# Reviewing a minibinder against a Thermoprotei GINS protein

The target is a DNA replication complex GINS family protein from Thermoprotei, or possibly one domain of it: MTGLAVNYSEITNVFIREVESNKLLNLDVDFYERARRYISRLERRKDKEFSEYEAKVLRLTLEKLFLIRIRKALDHIWRYGEKPNVQVPVEEAEVIDTIYKIVEHFRTIIPSGKETLFPTPEKGTHERAGVDLRSVLVFFIKPYAKISIGEGKILGPFVKGDLALVPYHIAKDLEGKGIVEILG

The starting design is a three-helix minibinder of 65 residues: MSEEEEQILEVMIRLAKQGNEKAFEALIKALESIIRTGNLKEAMEGLREALKRVTEEKLEERKKQ

Here is the predicted structure of the unmutated complex.
């Protein structure tokens, strides 16, 4: 019963609580969808002057809320090396996952107490055995048809010069045929 | 994100881990764009463009061999 609809007060209270908190708070998976539905109802009202004003305020509030929450997720990932363990709206989940993938790389580069954080090998000369035994980067020296890499995933087709991550066993097979150069 | 976009991201991350400066710069730019605007599609288009540049450079390097 409660929580089926979101209204102006609930949206603004969510924003205020988020601004006042130093950590990312739980937020329902469908929050932005419900908020957008409410805003759409406001935009359709015959009393358009007040409803349009409220809709504009709420749209700005949602934009600010989204960015504040994404920045908090970034902070958490930097501090702890993991994605926040909280419920987030679906619109945030993909963005946070992308941030995590990028930041995980940078976090291992920027000083964390490790001796060497930035390898600076010359282009095309460094091979790092054992870094990723499941997939390796290949450079196509000849065109090749699309390939299946398992679980229904298809890569390609490829042209000379393409870069791709492929499973090691496939990469070795293609290397043996003179199709790719394994870059690691 | 589409499967193509995921592959582009993963390739660029791997290139940056291997010391490719253009891939590293592109990932920083993508992160900045996401944080500033929340626009994941725009950030991924930037990575796609950067990957094309890295590919062109590697082709040029092989021609000099």
């Amino acid at each position: 019963m409660t929580g089926l609809a979101v209204n102006y007060s609930e949206i603004t209270n969510v924003f205020i609580r988020e601004v006042e908190s130093n950590k990312l708070l739980n937020l329902d998976v469908d929050f932005y969808e419900r908020a957008r539905r409410y805003i759409s109802r406001l935009e359709r009202r015959k009393d358009k002057e007040f409803s349009e004003y409220e809709a504009k305020v709420l749209r700005l509030t949602l934009e600010k809320l989204f960015l504040i929450r994404i920045r908090k997720a970034l902070d958490h990932i930097w501090r702890y090396g993991e994605k926040p363990n909280v419920q987030v709206p679906v619109e945030e989940a993909e963005v946070i996952d992308t941030i995590y993938k990028i930041v995980e790389h940078f976090r291992t580069i920027i000083p964390s107490g490790k001796e060497t954080l930035f390898p600076t090998p010359e282009k095309g000369t460094h091979e790092r055995a054992g870094v990723d035994l499941r997939s390796v980067l290949v450079f196509f020296i000849k065109p090749y048809a699309k390939i299946s890499i398992g679980e229904g995933k298809i890569l390609g087709p490829f042209v000379k010069g393409d870069l791709a991550l492929v499973p090691y066993h496939i990469a070795k097979d293609l290397e043996g045929k003179g199709i790719v150069e394994i870059l690691g | 994100m589409s499967e193509e976009e995921e592959q582009i991201l993963e390739v660029m991350i791997r290139l940056a881990k291997q010391g490719n400066e253009k891939a590293f710069e592109a990932l920083i730019k993508a992160l900045e764009s996401i944080i500033r605007t929340g626009n994941l599609k725009e950030a991924m288009e930037g990575l796609r463009e950067a990957l094309k540049r890295v590919t062109e450079e590697k082709l040029e390097e092989r021609k000099k061999q």

The site has two parts. The target's helices present nonpolar I99, I102 and F106, bordered by E94, K101 and H105. Its strands present L137, F139, L163, L165 and L183, with acidic E181 alongside. All structures and outcomes here are computed, not measured, with each mutation judged from its predicted interface.

## 1. L59I

L59I leaves predicted binding about the same. In binder helix 3, isoleucine keeps leucine's contacts with target F139 and G161 but loses K160. Either nonpolar shape seems acceptable, and the starting design remains the running best.

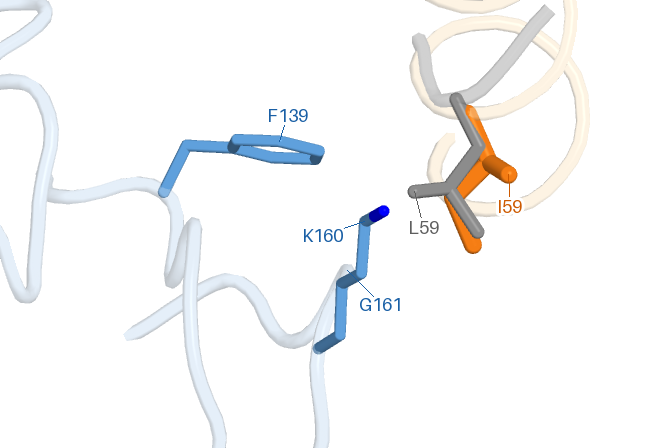
L59I beside target F139, K160 and G161, with the old side chain gray, the new one orange and target residues blue. Each close-up shows one of several predicted models, with close polar atoms joined by dashes; only those that persist from model to model count as bonds in the text.

## 2. L9I, I35L, T55V

L9I, I35L and T55V come out far behind in the prediction. Originally, binder L9 rests on target K101 and I102, binder I35 meets target R71 and L74, and binder T55 touches target G161. The mutant cannot be placed reliably, leaving the cause unresolved.

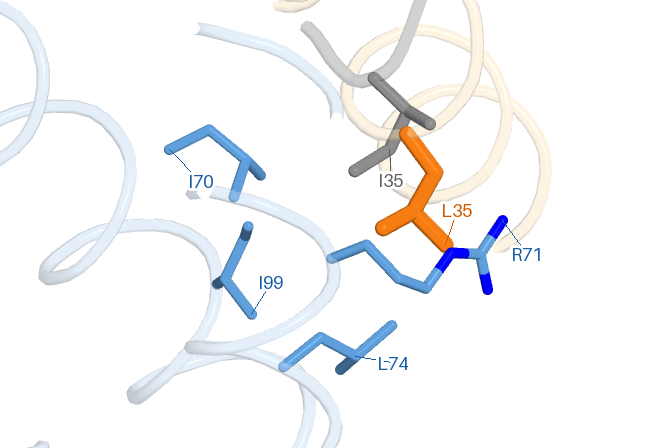
I35L among target I70, R71, L74 and I99.

## 3. R14Y, Q18I, L27R

Together, R14Y, Q18I and L27R are predicted to weaken binding. Tyrosine cannot keep binder R14's salt bridge to target D132, and L27R puts a charge where leucine lies against target I102 and F106. Either could be costly, but no dependable complex emerges to check.

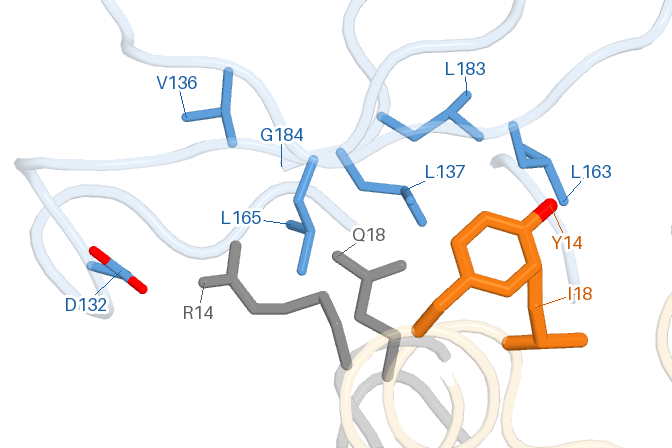
R14Y and Q18I overlaid on the earlier pose, near target D132, L137 and L183.

## 4. R14L, I34F, R62D

Predicted binding drops sharply with R14L, I34F and R62D. The replaced arginines pair with target D132 and E181, and the new aspartate might repel the latter. I34F also enlarges a side chain touching target I99. With the mutant's placement uncertain, these remain possibilities.

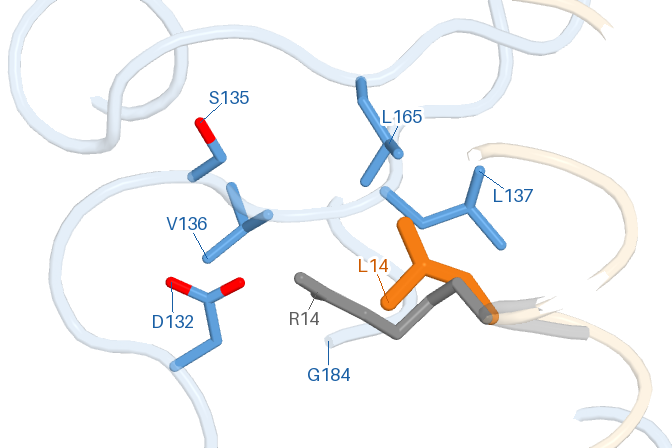
R14L overlaid on the earlier pose, near target D132, S135 and L137.

## 5. E3Y, Q18I, E57L

The mutant carrying E3Y, Q18I and E57L falls far behind in the prediction. Binder E3 and Q18 only graze the target, and binder E57 has no lasting contact. These contacts do not explain why the mutant lacks a convincing pose.

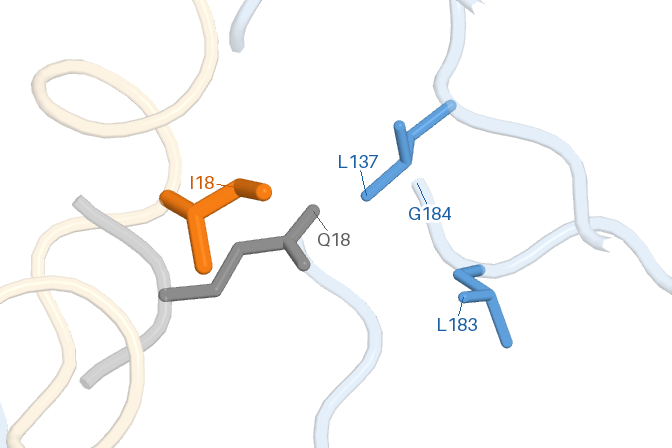
Q18I on the earlier pose, beside target L137, L183 and G184.

## 6. L15I, L31F, R62F

L15I, L31F and R62F are predicted to weaken binding greatly. Binder L15 touches target L137, while binder L31 nestles among target I99, I102 and V103, where a ring may be too bulky. R62F removes the charge paired with target E181. No reliable structure separates these effects.

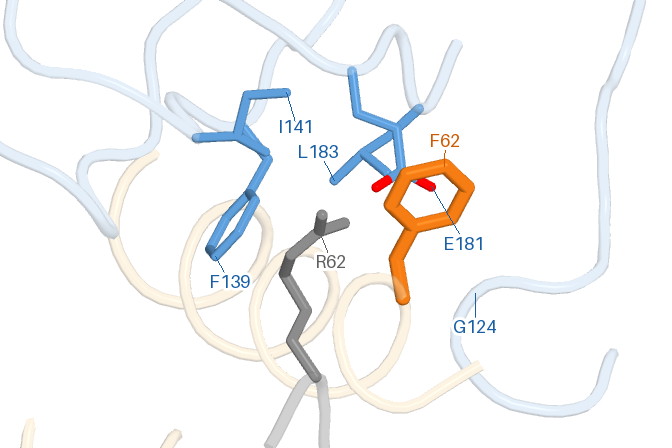
R62F on the earlier pose, near target F139, I141 and E181.

## 7. E10R, I34F, I35R

E10R, I34F and I35R come out behind in the prediction. E10R turns a salt bridge with target K101 into possible repulsion, I35R adds positive charge near target R71, and I34F adds bulk near target I99. Mismatched charge is a plausible cause, though the new contacts are uncertain.

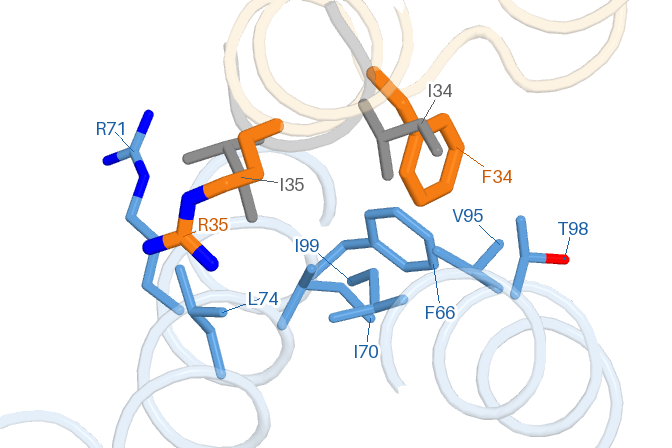
I35R and I34F on the earlier pose, near target R71, L74 and I99.

## 8. Q18T, N20W, L40H

A large loss in predicted binding follows Q18T, N20W and L40H. Of the original residues, only binder L40 is well engaged, against target E94, V95 and T98. Polar histidine may fit there poorly, but it is not tested alone and the mutant has no settled pose.

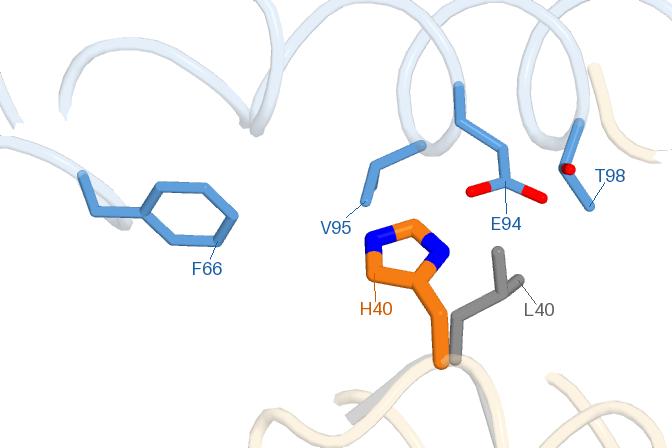
L40H on the earlier pose, among target F66, E94, V95 and T98.

## 9. Q7K, T55V, E56A

Q7K, T55V and E56A are predicted to strengthen binding. The binder shifts, and its K7 lies along target L137 and L165, giving up glutamine's hydrogen bond to the L165 backbone. Binder V55 meets target F139 and L183 instead of G161, while binder A56 just brushes that F139.

Binder E3, E4 and I8 also settle onto the strands, although binder E10 loses its salt bridge and binder V11 leaves target L137 and A164. Better coverage of the nonpolar strands may explain the gain. All three mutations enter the running best.

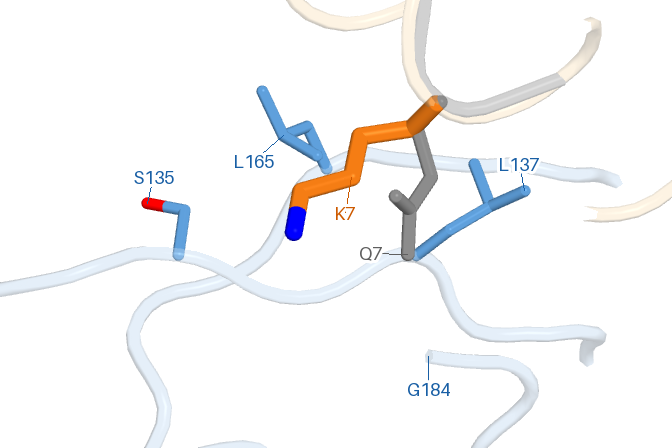
Q7K near target L137 and L165, with the old binder overlaid on the new pose.

## 10. R48I

R48I comes out behind the new running best in the prediction. Both side chains only skim target L163 from binder helix 3, so local contacts explain little. The cost may be indirect, as binder L31 loses target V103 and binder L51 loses target L183.

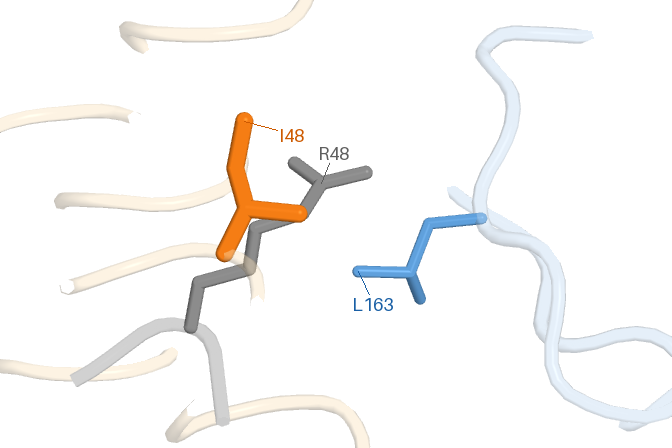
R48I beside target L163.

## 11. L15K, N20S, R62N

With L15K, N20S and R62N, predicted binding is much weaker. Binder L15 and N20 make no consistent contact in the running best, whereas binder R62 pairs with target E181. Losing that salt bridge is a reasonable suspect, though the mutant gives no trustworthy complex.

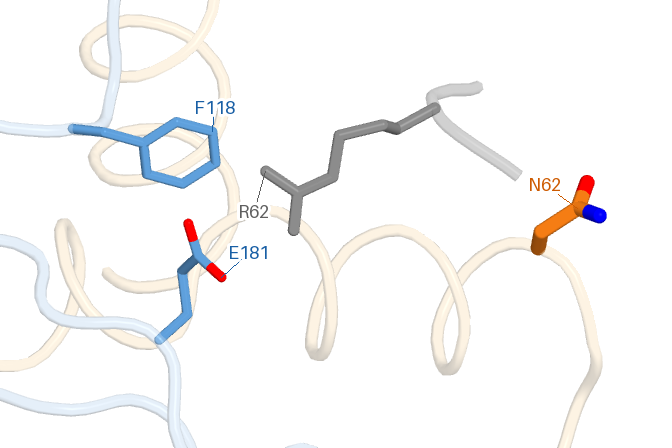
R62N on the earlier pose, with target F118 and E181.

## 12. L51F

L51F alone is predicted to weaken binding severely. The leucine, in binder helix 3, fits against target L163 and L183, and with phenylalanine the binder no longer docks convincingly. This spot probably lacks room for a rigid ring, however nonpolar.

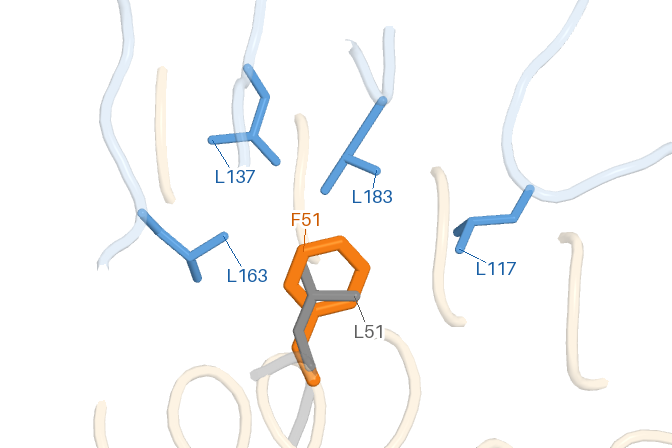
L51F among target L117, L137, L163 and L183.

## 13. A16S

A16S comes out ahead in the prediction. Alanine in binder helix 1 touches target F106, whereas serine lies against target H105 and hydrogen-bonds to it. A small hydroxyl seems well suited to this polar border. Binder F24 also regains target I109, and binder I35 its backbone hydrogen bond to target R71. A16S is carried forward.

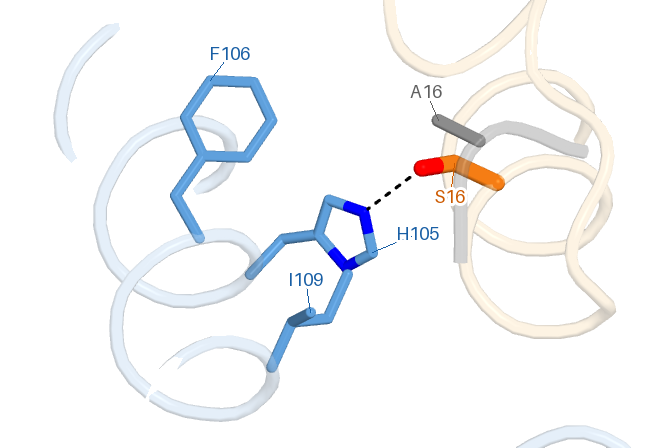
A16S beside target H105, F106 and I109.

## 14. L15Y, F24P, I35L

Predicted binding improves with L15Y, F24P and I35L, and all three join the running best. Binder Y15 only grazes target L183. Binder P24 keeps target F106 but loses I109, and binder L35 retains only glancing contacts, without the hydrogen bond to target R71.

These sparser contacts do not explain the gain. Proline may suit the beginning of binder helix 2, but that is conjecture.

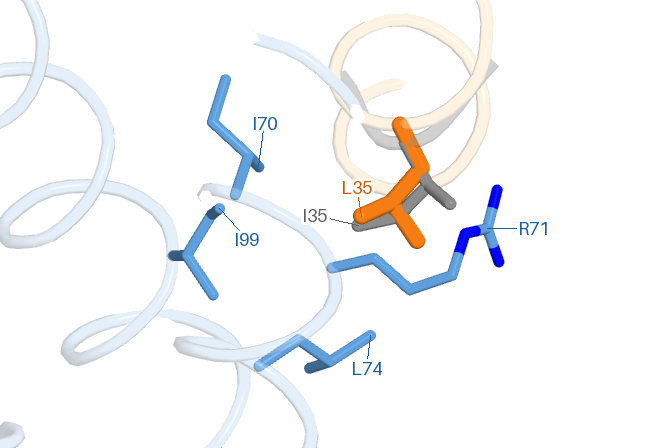
I35L near target I70, R71, L74 and I99.

## 15. K7Q, K17Q, P24F

K7Q, K17Q and P24F trail the running best in the prediction. Binder Q7 gains hydrogen bonds to the backbone of target S135 and L137, and binder F24 recovers target I109, but binder Q17 nearly loses lysine's contact with target H105. Added contacts evidently do not guarantee a better prediction.

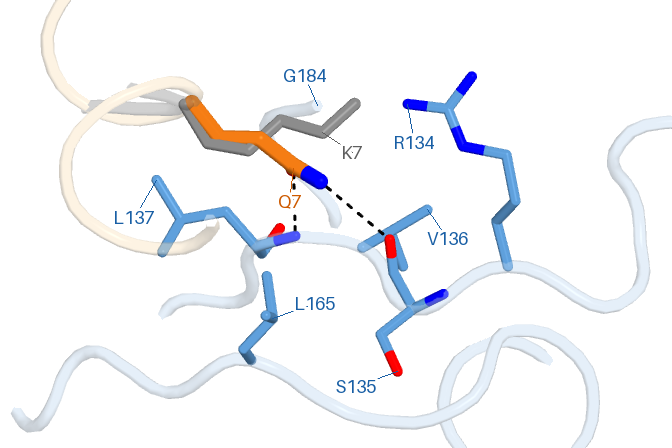
K7Q beside target S135, V136, L137 and L165.

## 16. T37N, R48Y, R62M

T37N, R48Y and R62M come out far behind in the prediction. Binder T37 is peripheral, but binder R48 now hydrogen-bonds to the backbone of target L163, and binder R62 pairs with target E181. Removing both arginines may loosen helix 3, though the mutant's own pose is unresolved.

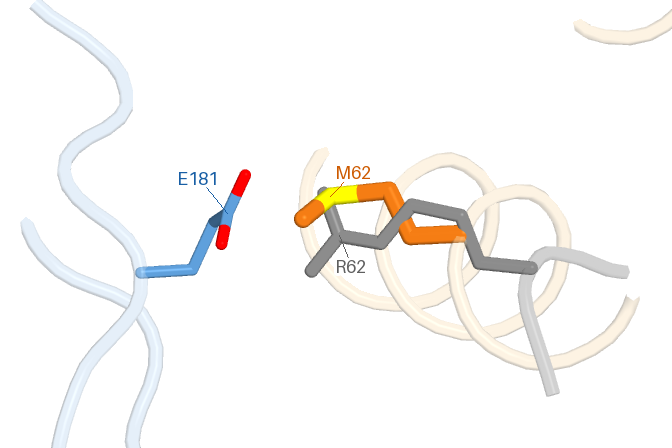
R62M on the earlier pose, beside target E181.

## 17. L9T, S16H, K52E

The combination of L9T, S16H and K52E is predicted to weaken binding greatly. Threonine offers less nonpolar surface to target K101 and I102, histidine may crowd target H105, and glutamate shortens a side chain resting on target L163. Without a reliable pose, none can be singled out.

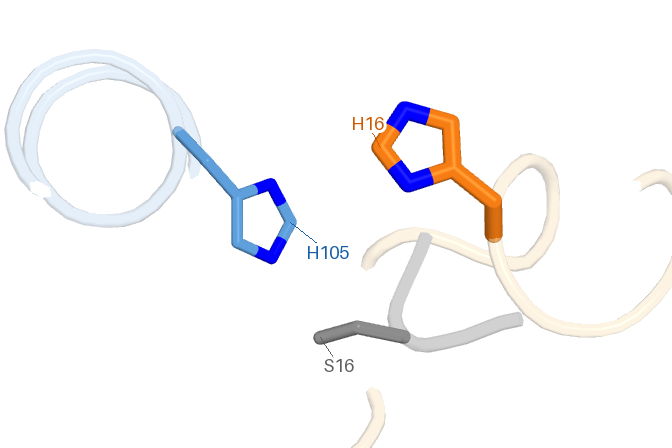
S16H on the earlier pose, beside target H105.

## 18. V11T

V11T causes a steep fall in predicted binding. Valine in binder helix 1 sits against target L183, and threonine swaps one of its methyls for a hydroxyl. The mutant has no clear placement, and since size hardly changes, polarity at a nonpolar contact is the likely problem.

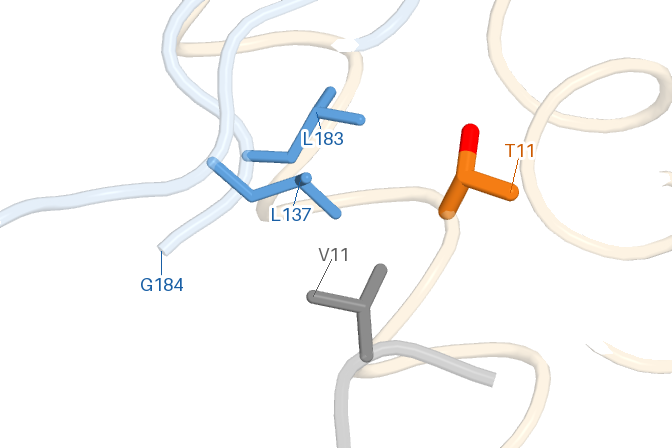
V11T on the earlier pose, near target L137, L183 and G184.

## The best design and what the target wants

Mutant 14 is the overall best, far ahead of the start in the prediction. It carries Q7K, L15Y, A16S, F24P, I35L, T55V and E56A.

Its sequence is: MSEEEEKILEVMIRYSKQGNEKAPEALIKALESILRTGNLKEAMEGLREALKRVVAEKLEERKKQ

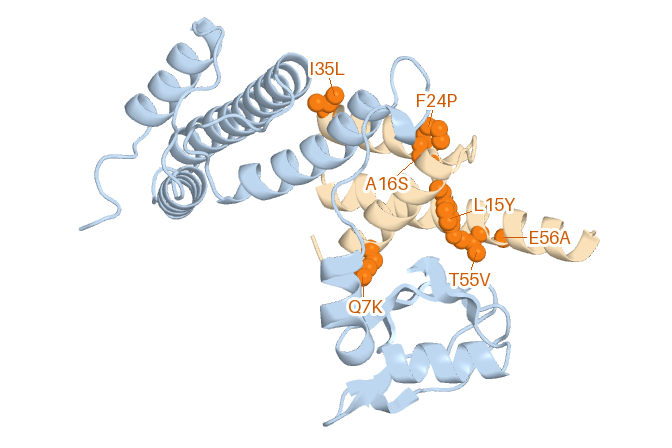
The final complex, with the target pale blue, the binder pale orange and side chains that differ from the start as orange spheres.

The predictions favor a binder that covers both nonpolar patches, largely with aliphatic side chains. On the helical patch, binder L9, L27, I28, L31, I34 and L40 cover target V95, I99, I102 and F106. On the strands, binder I8, V11, L51, V55 and L59 cover target L137, F139, L163 and L183, joined by the long carbon chains of binder K7 and K52.

At the borders, they favor serine at binder position 16 for target H105 and arginine over isoleucine at binder position 48. Binder R62, facing target E181, also looks worth keeping: every mutant replacing it falls far behind, although none changes it alone.

The clearest things to avoid are a polar residue at binder position 11 and an aromatic ring at binder position 51, since V11T and L51F each sharply weaken predicted binding on their own. Combined mutations suggest, less firmly, avoiding extra bulk at binder positions 31 and 34 and like charges opposite target R71, K101 or E181.